The target is a GTPase Der C-terminal KH-domain-like domain-containing protein from Bacteroidota.

Target sequence: MKAVTGEVPTSELNTVILKAIESYHPPVVRGHPVKIKFVTQLPTATPSFAFFCNFPDDIKTPYRNYLENQLRSKFPLSGVPVRIYFRQK

Starting nanobody, numbered sequentially along the chain: QVQLVESGGGVVQPGRSLRLSCAASGSISSIYIMGWYRQAPGKQRELVASIIIDFSIINYADSVKGRFTISRDNSKNTMYLQMNSLKPEDTAVYYCYASRSPDRARVRDEKYNYWGQGTQVTVSS

Backbone model:
């Protein structure tokens, strides 16, 4: 089955991400916990996902890769460019 | 409550330019997306351009890429659409819109969006 649009159902998206975080928490950076509050798919042609968190700059590349791999393993995004953004909330 | 007021529409010859403005007021701190839609008679309303504010991500309809530019001023209360090289096919009522949700599935959901009254743009010889 091909991924035509890269659309991901909102409720399923957050369920996947919450489980991924529970399985492997973001590493503590500078002595404070990093908390990812929710994720949404932005209305863009390229599948783009925004993670809203307390300390976005403390989420480093290895953990960003972990989250992207979780998205790709659970949703039909194979062969589709994906963009991931982090924003403070 | 968010209120959106468009201005800058008019009648112009093909090849000319217009600049639309959208002034936003009210509870604007909750707005994630602002943009422009247009509707020609007998056609469905279509997206022209949008800005996803927190990420400065700009989207354009293919039909306007390279000709139209969306922007916001530093106050973030006014959005603009610079429309260059206008064609008769651009004739439509242009609506400012805003969404209080960044979510792809909710952009067109009336619970989360606000619309201006529209401004007419007519491109004809």
């Amino acid at each position: 089955m091909k991924a035509v649009t890269g659309e991901v159902p909102t409720s399923e998206l957050n369920t996947v991400i919450l489980k991924a975080i529970e399985s492997y928490h973001p590493p503590v950076v500078r002595g404070h916990p990093v908390k990812i509050k929710f994720v949404t798919q932005l209305p863009t042609a390229t599948p783009s996902f925004a993670f809203f968190c307390n300390f976005p700059d403390d989420i480093k590349t290895p953990y960003r890769n972990y989250l992207e791999n979780q998205l790709r393993s659970k949703f039909p995004l194979s062969g589709v460019p994906v963009r991931i953004y982090f924003r403070q909330k | 409550q968010v209120q959106l007021v468009e201005s800058g529409g008019g009648v112009v010859q093909p090849g000319r330019s217009l600049r639309l403005s959208c002034a936003a007021s009210g509870s604007i701190s909750s707005i994630y997306i602002m943009g422009w839609y247009r509707q020609a008679p007998g056609k469905q309303r279509e997206l022209v351009a949008s800005i996803i504010i927190d990420f400065s991500i700009i989207n354009y309809a293919d039909s306007v890429k390279g000709r139209f530019t969306i922007s916001r001023d530093n106050s973030k209360n006014t959005m603009y659409l610079q429309m260059n090289s206008l064609k008769p096919e651009d004739t439509a009522v242009y609506y400012c819109y805003a969404s209080r949700s960044p979510d792809r599935a909710r952009v067109r959901d009336e619970k989360y969006n606000y619309w201006g009254q529209g401004t007419q743009v007519t491109v004809s010889s």

Every structure and every change in binding described here is a prediction, with no measurement behind it.

How does Y32V+D54G+F55G compare with the starting design? The binder's Y32, in CDR1, grazes target K89. In CDR2, D54 forms a salt bridge with target K89 and a backbone hydrogen bond to R87, while F55 rests among target L42, A50, F52, Y85 and R87. Predicted binding falls far short, and the variant has no reliable pose. Stripping the phenyl ring from that largely hydrophobic patch is a likely cause, though the other changes may contribute.

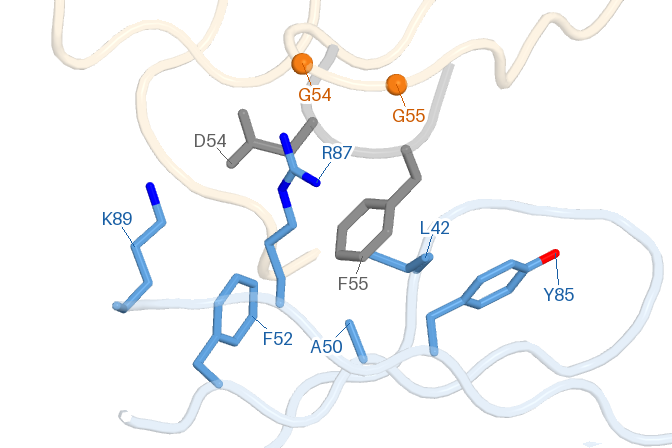
F55G and D54G are overlaid on the earlier pose, with old side chains gray, new ones orange, and target L42, F52, Y85, R87 and K89 blue. These views use one predicted model apiece and draw its polar contacts as dashes; the description keeps to bonds found in a majority of the models.

Is I52Y+D54Q+P102M likely to harm binding? I52 in CDR2 lies against target L42 and P43, D54 pairs with target K89, and P102 in CDR3 touches target T40. Yes, it is predicted to be harmful. The variant cannot be placed with confidence, so crowding by two larger side chains and loss of the negative charge are only possible explanations.

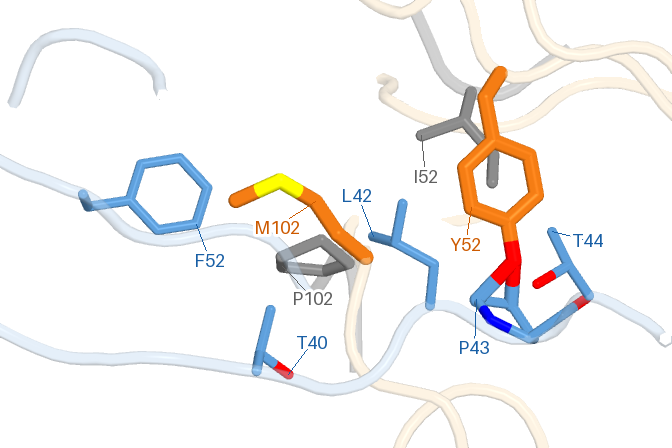
P102M and I52Y appear beside target T40, L42, P43, T44 and F52.

Does F55L+R104K gain or lose affinity? F55 occupies the patch around target F52, while R104 in CDR3 forms a salt bridge with target E7, hydrogen-bonds to Q41 and touches P43. It loses predicted affinity, and no dependable pose emerges. Both changes look conservative, but leucine lacks the ring's flat face and lysine lacks arginine's spread of hydrogen-bond donors. Either could matter.

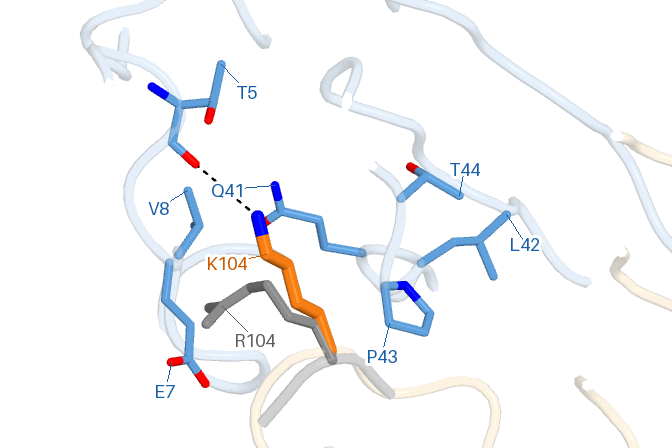
R104K is shown with target T5, E7, Q41 and P43.

Does S50V+P102V raise binding? S50 in CDR2 has no lasting contact with the target, and P102 sits against target T40. It does in the prediction, and this becomes the running best. V50 now meets target T44, V102 meets target L42, and the binder's framework L47 settles against target T44 and A45. The added nonpolar contact plausibly outweighs the loss of D54's backbone bond to target R87.

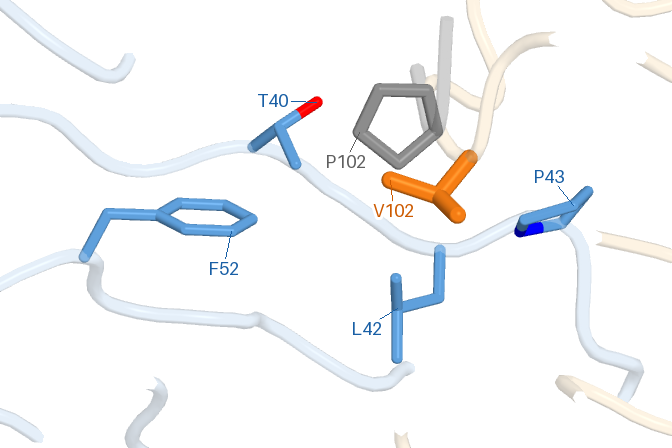
P102V is shown among target T40, L42, P43 and F52.

How does I52T+D54Y measure up to the running best? I52 now lies against target P43 and T44, and D54 only brushes target R87. Its computed binding is far weaker. With no trustworthy pose, the cause is uncertain: threonine may be too polar at 52, or tyrosine too bulky at 54.

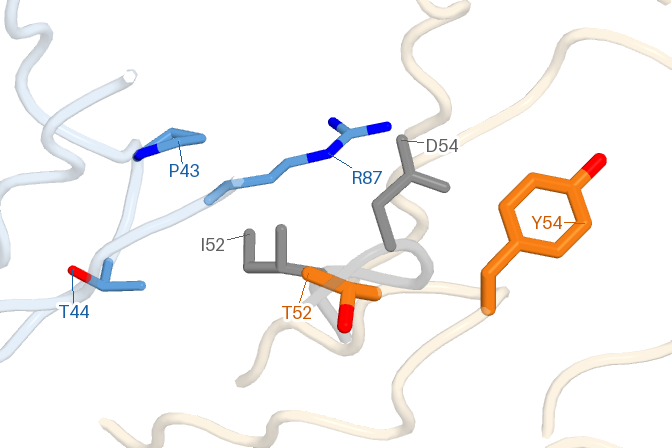
I52T and D54Y are overlaid on the earlier pose near target P43, T44 and R87.

Would D54E+R104N hurt binding? D54 skims target R87, while R104 lies along target E7, Q41 and P43 and pairs its backbone with that of Q41. Yes, binding is expected to suffer. E54 gains a salt bridge and a backbone hydrogen bond to target R87, but N104 merely touches target Q41, without the backbone pairing. The loss in CDR3 seems to outweigh the gain in CDR2.

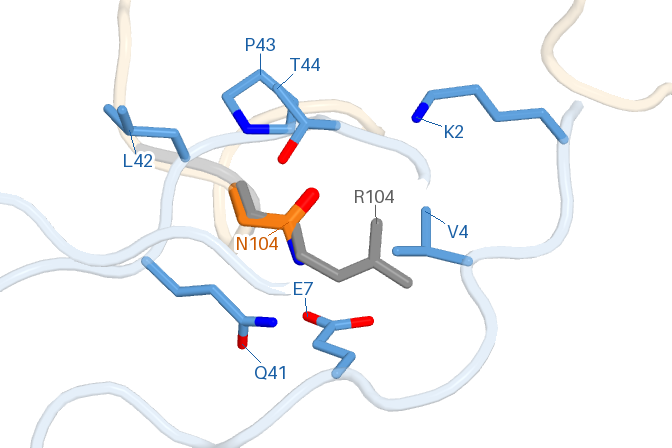
R104N appears with target E7, Q41, P43 and their neighbors.

Is affinity gained or lost with I33S+F55Y+D103Y? I33 in CDR1 touches target P43, F55 fills the hydrophobic patch, and D103 in CDR3 hydrogen-bonds to target T10 and T40. The predicted loss is large, and the pose is unresolved. A lost nonpolar contact, an extra hydroxyl in the patch and a missing carboxylate are all plausible causes.

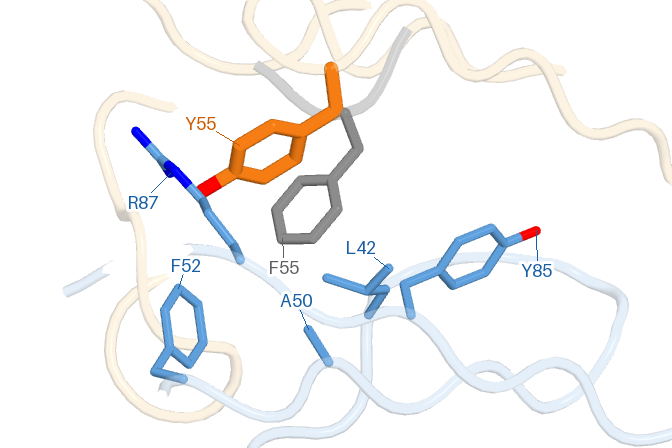
F55Y is overlaid on the earlier pose among target L42, A50, F52, Y85 and R87.

Does I52V+R108N strengthen binding? I52 contacts target P43 and T44, while R108 in CDR3 has no stable partner on the target. It does, as modelled, and both changes join the running best. V52 only grazes target T44, and N108 makes no steady contact, so the contacts do not explain the gain.

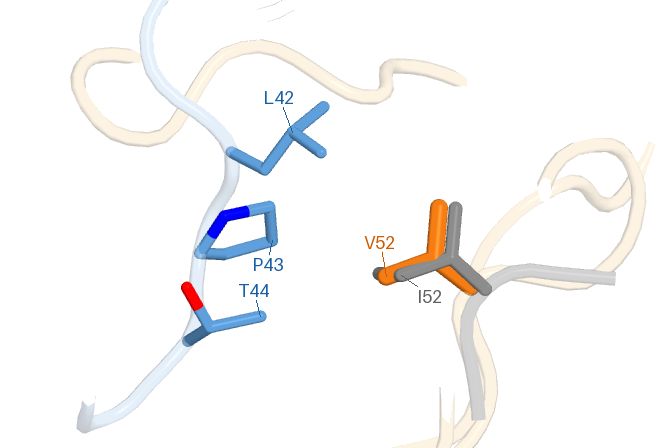
I52V is shown beside target L42, P43 and T44.

Where does F55Q+V102Y stand against the running best? F55 sits against target A50, F52, Y85 and R87, and V102 against target L42. It falls far short in predicted affinity. Q55 hydrogen-bonds to target R87 but leaves the rest of the patch. Y102 reaches target L42 and F52, yet a ring arriving from CDR3 apparently cannot replace the one removed from CDR2.

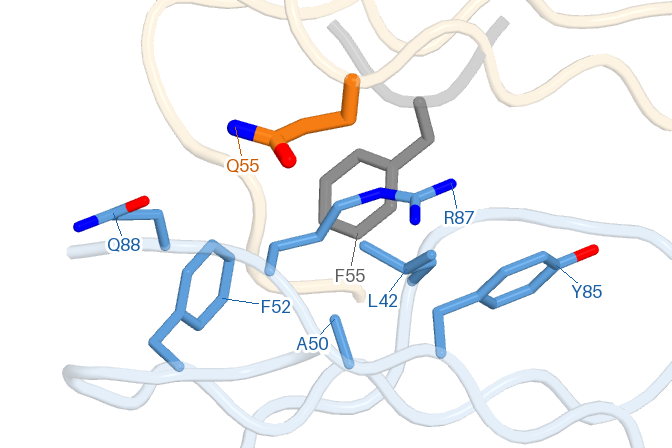
F55Q appears with target L42, A50, F52, Y85 and R87.

Is I33V likely to be harmful? I33 reaches from CDR1 to target P43. No, it is predicted to help, and it is carried forward. V33 still touches that proline, while the binder's R104 loses a hydrogen bond to the backbone of target T5. The gain belongs to this lone change, though the contacts do not show why. Perhaps the shorter side chain fits more comfortably.

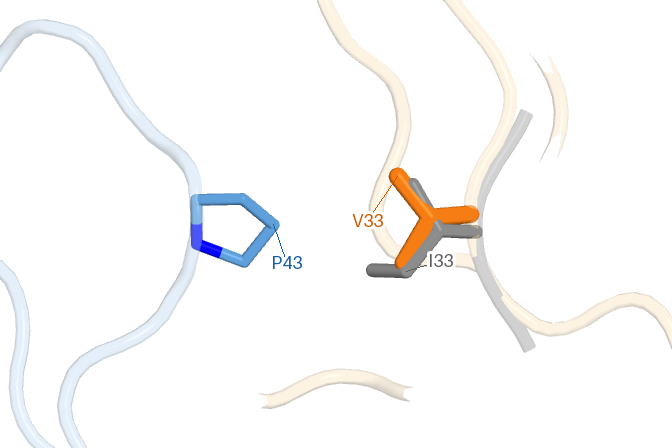
I33V is shown next to target P43.

Does V50T+I57V gain or lose affinity? Both positions are in CDR2, with V50 against target T44 and I57 against target Y85. It loses a great deal of computed affinity. Both contacts survive, and T50 even adds a hydrogen bond to the backbone of target P43, so the size of the drop is unexplained. Burying a hydroxyl may be costly, or V57 may cover the tyrosine less well.

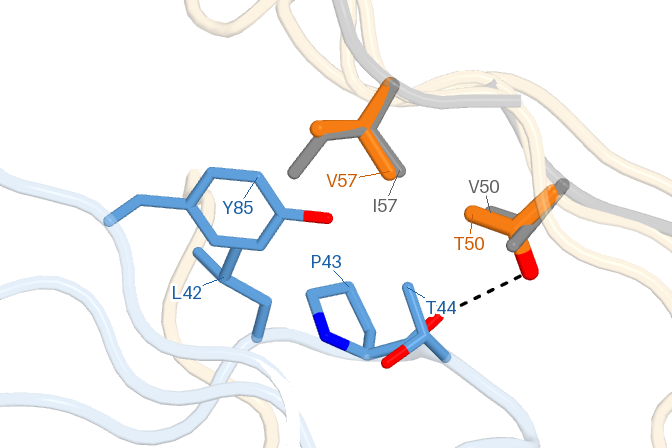
V50T and I57V appear with target L42, P43, T44 and Y85.

Does Y32K+S99N+R104S raise binding? Neither Y32 in CDR1 nor S99 in CDR3 holds a steady contact, while R104 pairs backbones with target Q41, touches P43 and hydrogen-bonds to the T44 backbone. It is predicted to, and all three changes enter the running best. S104 keeps the backbone pairing and adds hydrogen bonds to target E7 and the Q41 backbone. The binder's framework Y37 and R45 now reach target A3, and its Q44 reaches target V4. Removing the long arginine may make room for the target's N-terminal stretch, though the credit cannot be divided among the changes.

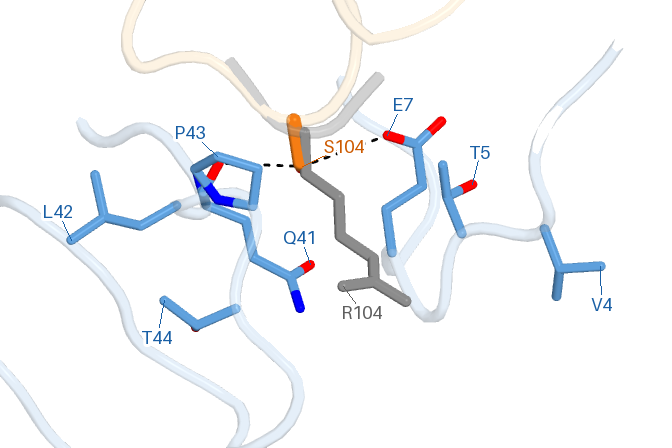
R104S is shown with target V4, T5, E7, Q41, P43 and T44.

How does F55T+V102I compare with the running best? F55 spans the patch around target F52 and Y85, and V102 touches target L42. Predicted binding is much weaker. T55 holds on to target R87 alone. I102 spreads across target T40, L42 and F52, but its neighbor D103 loses the hydrogen bond to target T40. The vacated patch is probably the larger problem.

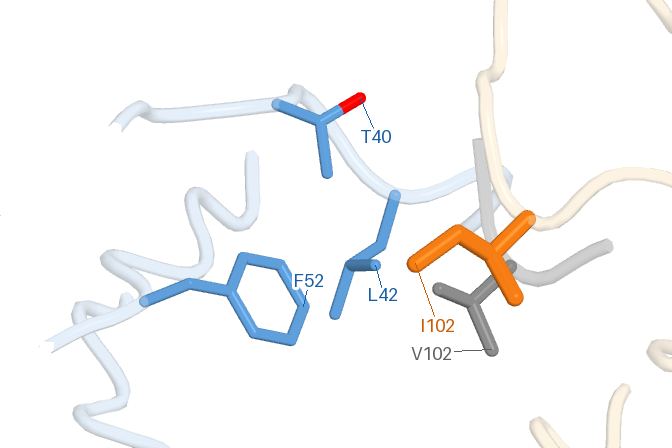
V102I appears beside target T40, L42 and F52.

Is V33I+V102P likely to damage binding? It restores two starting residues where the valines touch target P43 and L42, respectively. Yes, the predicted damage is severe, and no convincing pose is found. The direction agrees with the earlier gains made with these valines. Proline might also restrict the shape CDR3 now adopts.

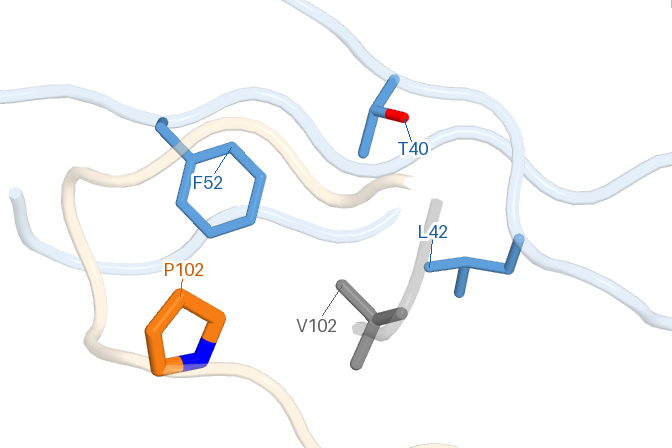
V102P is overlaid on the earlier pose near target T40, L42 and F52.

Does affinity rise or fall with F55Q+S104D? F55 sits in the hydrophobic patch, and S104 hydrogen-bonds to target E7 and Q41. It falls sharply in the prediction, leaving no reliable pose to inspect. Glutamine is probably a poor match for the patch, and aspartate would bring a negative charge close to the target's acidic E7.

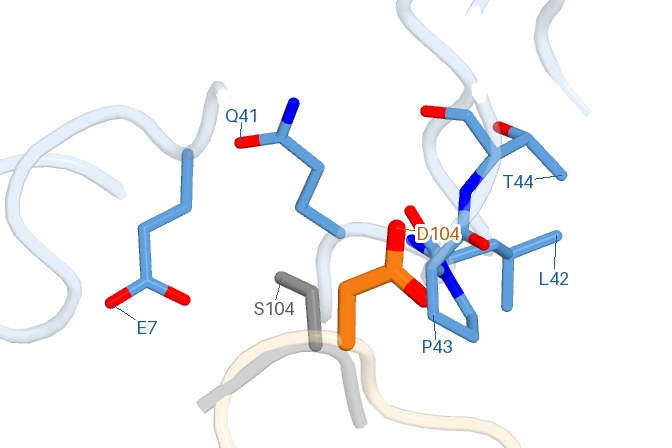
S104D is overlaid on the earlier pose with target E7, Q41, L42, P43 and T44.

Does V50S+I57A+S104A improve binding? V50 contacts target T44, I57 contacts target Y85, and S104 bonds to target E7 and Q41. It doesn't; modelled binding drops steeply. S50 trades its contact for a hydrogen bond to the backbone of target P43, and A57 scarcely reaches target Y85. A104 keeps the backbone pairing but loses serine's other hydrogen bonds. These losses probably add up.

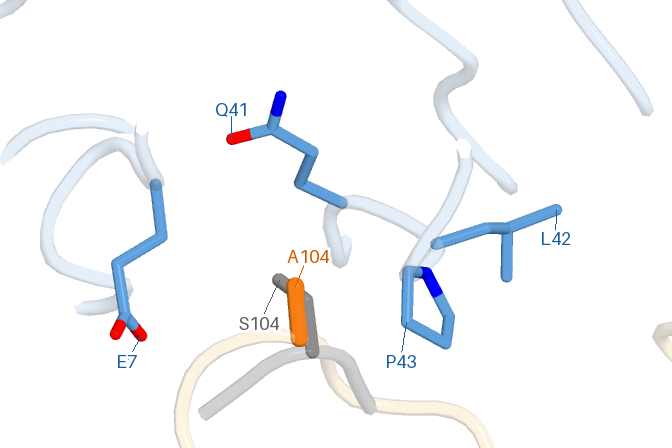
S104A is shown with target E7, Q41, L42 and P43.

How does I57R+V102T fare against the running best? I57 leans on target Y85, and V102 on target L42. It falls short in predicted affinity. R57 still meets the tyrosine, but T102 only skims target Q41, L42 and P43, and D103 loses its hydrogen bond to target T40. Threonine has valine's shape, so its polarity may be what loosens this contact, although the new charge at 57 could also count.

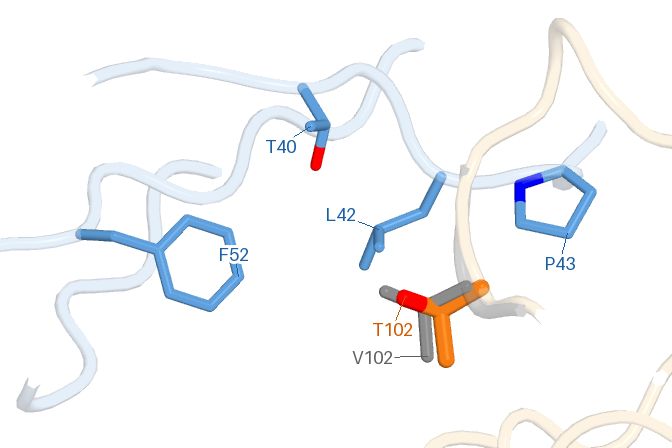
V102T appears among target T40, L42, P43 and F52.

Would V50L+N108Y be harmful? V50 touches target T44, and N108 by now rests against target K2 and A3, hydrogen-bonding to the A3 backbone. Yes, it is expected to be very harmful. L50 reaches target P43 as well as T44, but Y108 makes no lasting contact, and the binder's Y37, Q44 and R45 lose their packing against target A3 and V4. Either larger side chain might dislodge the target's N-terminal stretch.

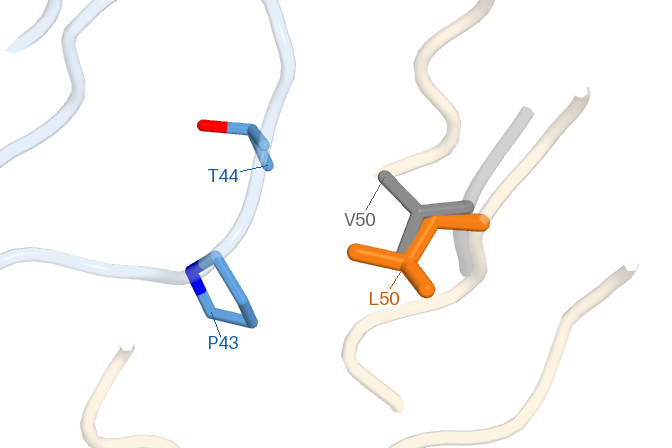
V50L is shown beside target P43 and T44.

Does F55A+D103N gain or lose affinity? F55 contacts target L42, A50, F52, Y85 and R87, and D103 hydrogen-bonds to target T40. It loses heavily in the prediction. A55 has no steady hold on the target, and N103 touches target T40 without the hydrogen bond. The empty patch is again the likeliest explanation.

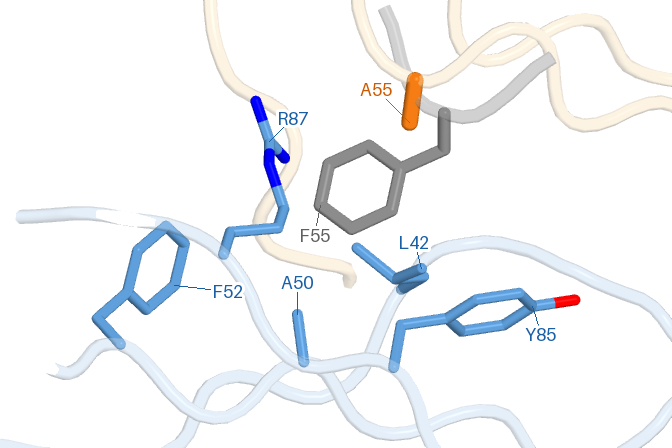
F55A appears with target L42, A50, F52, Y85 and R87.

The best design overall carries Y32K+I33V+S50V+I52V+S99N+P102V+R104S+R108N. It has a confidently modelled interface and is predicted to bind far better than the starting nanobody.

Final sequence: QVQLVESGGGVVQPGRSLRLSCAASGSISSIKVMGWYRQAPGKQRELVAVIVIDFSIINYADSVKGRFTISRDNSKNTMYLQMNSLKPEDTAVYYCYANRSVDSARVNDEKYNYWGQGTQVTVSS

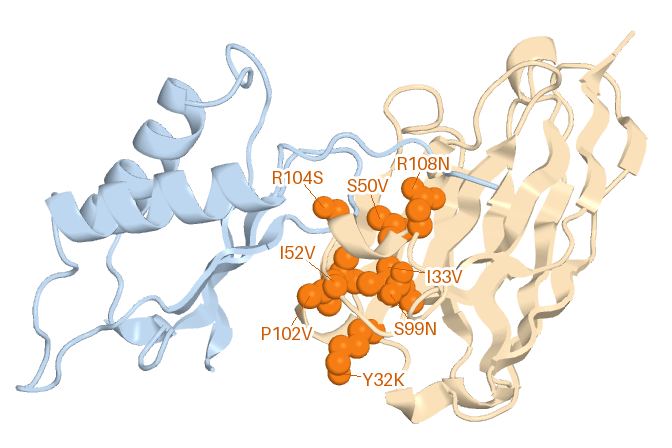
The whole final complex shows the target in pale blue and the binder in pale orange, with side chains that differ from the start as orange spheres.

Against this target, the predictions favor a phenylalanine at binder position 55, lying in the patch formed by target L42, A50, F52, Y85 and R87, with the binder's I57 alongside on target Y85. Every variant replacing either residue fares worse, although each also carries another change. Along the target's L42 to T44 loop, they favor compact nonpolar side chains: valine at binder positions 33, 50, 52 and 102. Only V33 shows its benefit in isolation.

In CDR3, the favored arrangement has D103 hydrogen-bonding to target T40 and a small, neutral serine at 104 bonding to target E7 and Q41. The binder's N108 and its framework residues Y37, Q44, R45 and W115 hold the target's N-terminal stretch, while its L47 and N59 support the target loop from T44 to T46.

The predictions argue against giving up the phenyl ring at 55, putting bulkier or polar residues at 50 and 102, and placing an acid at 104 or a large ring at 108. They also caution against judging a change by a new hydrogen bond or salt bridge alone, since several variants gain one and still lose predicted affinity.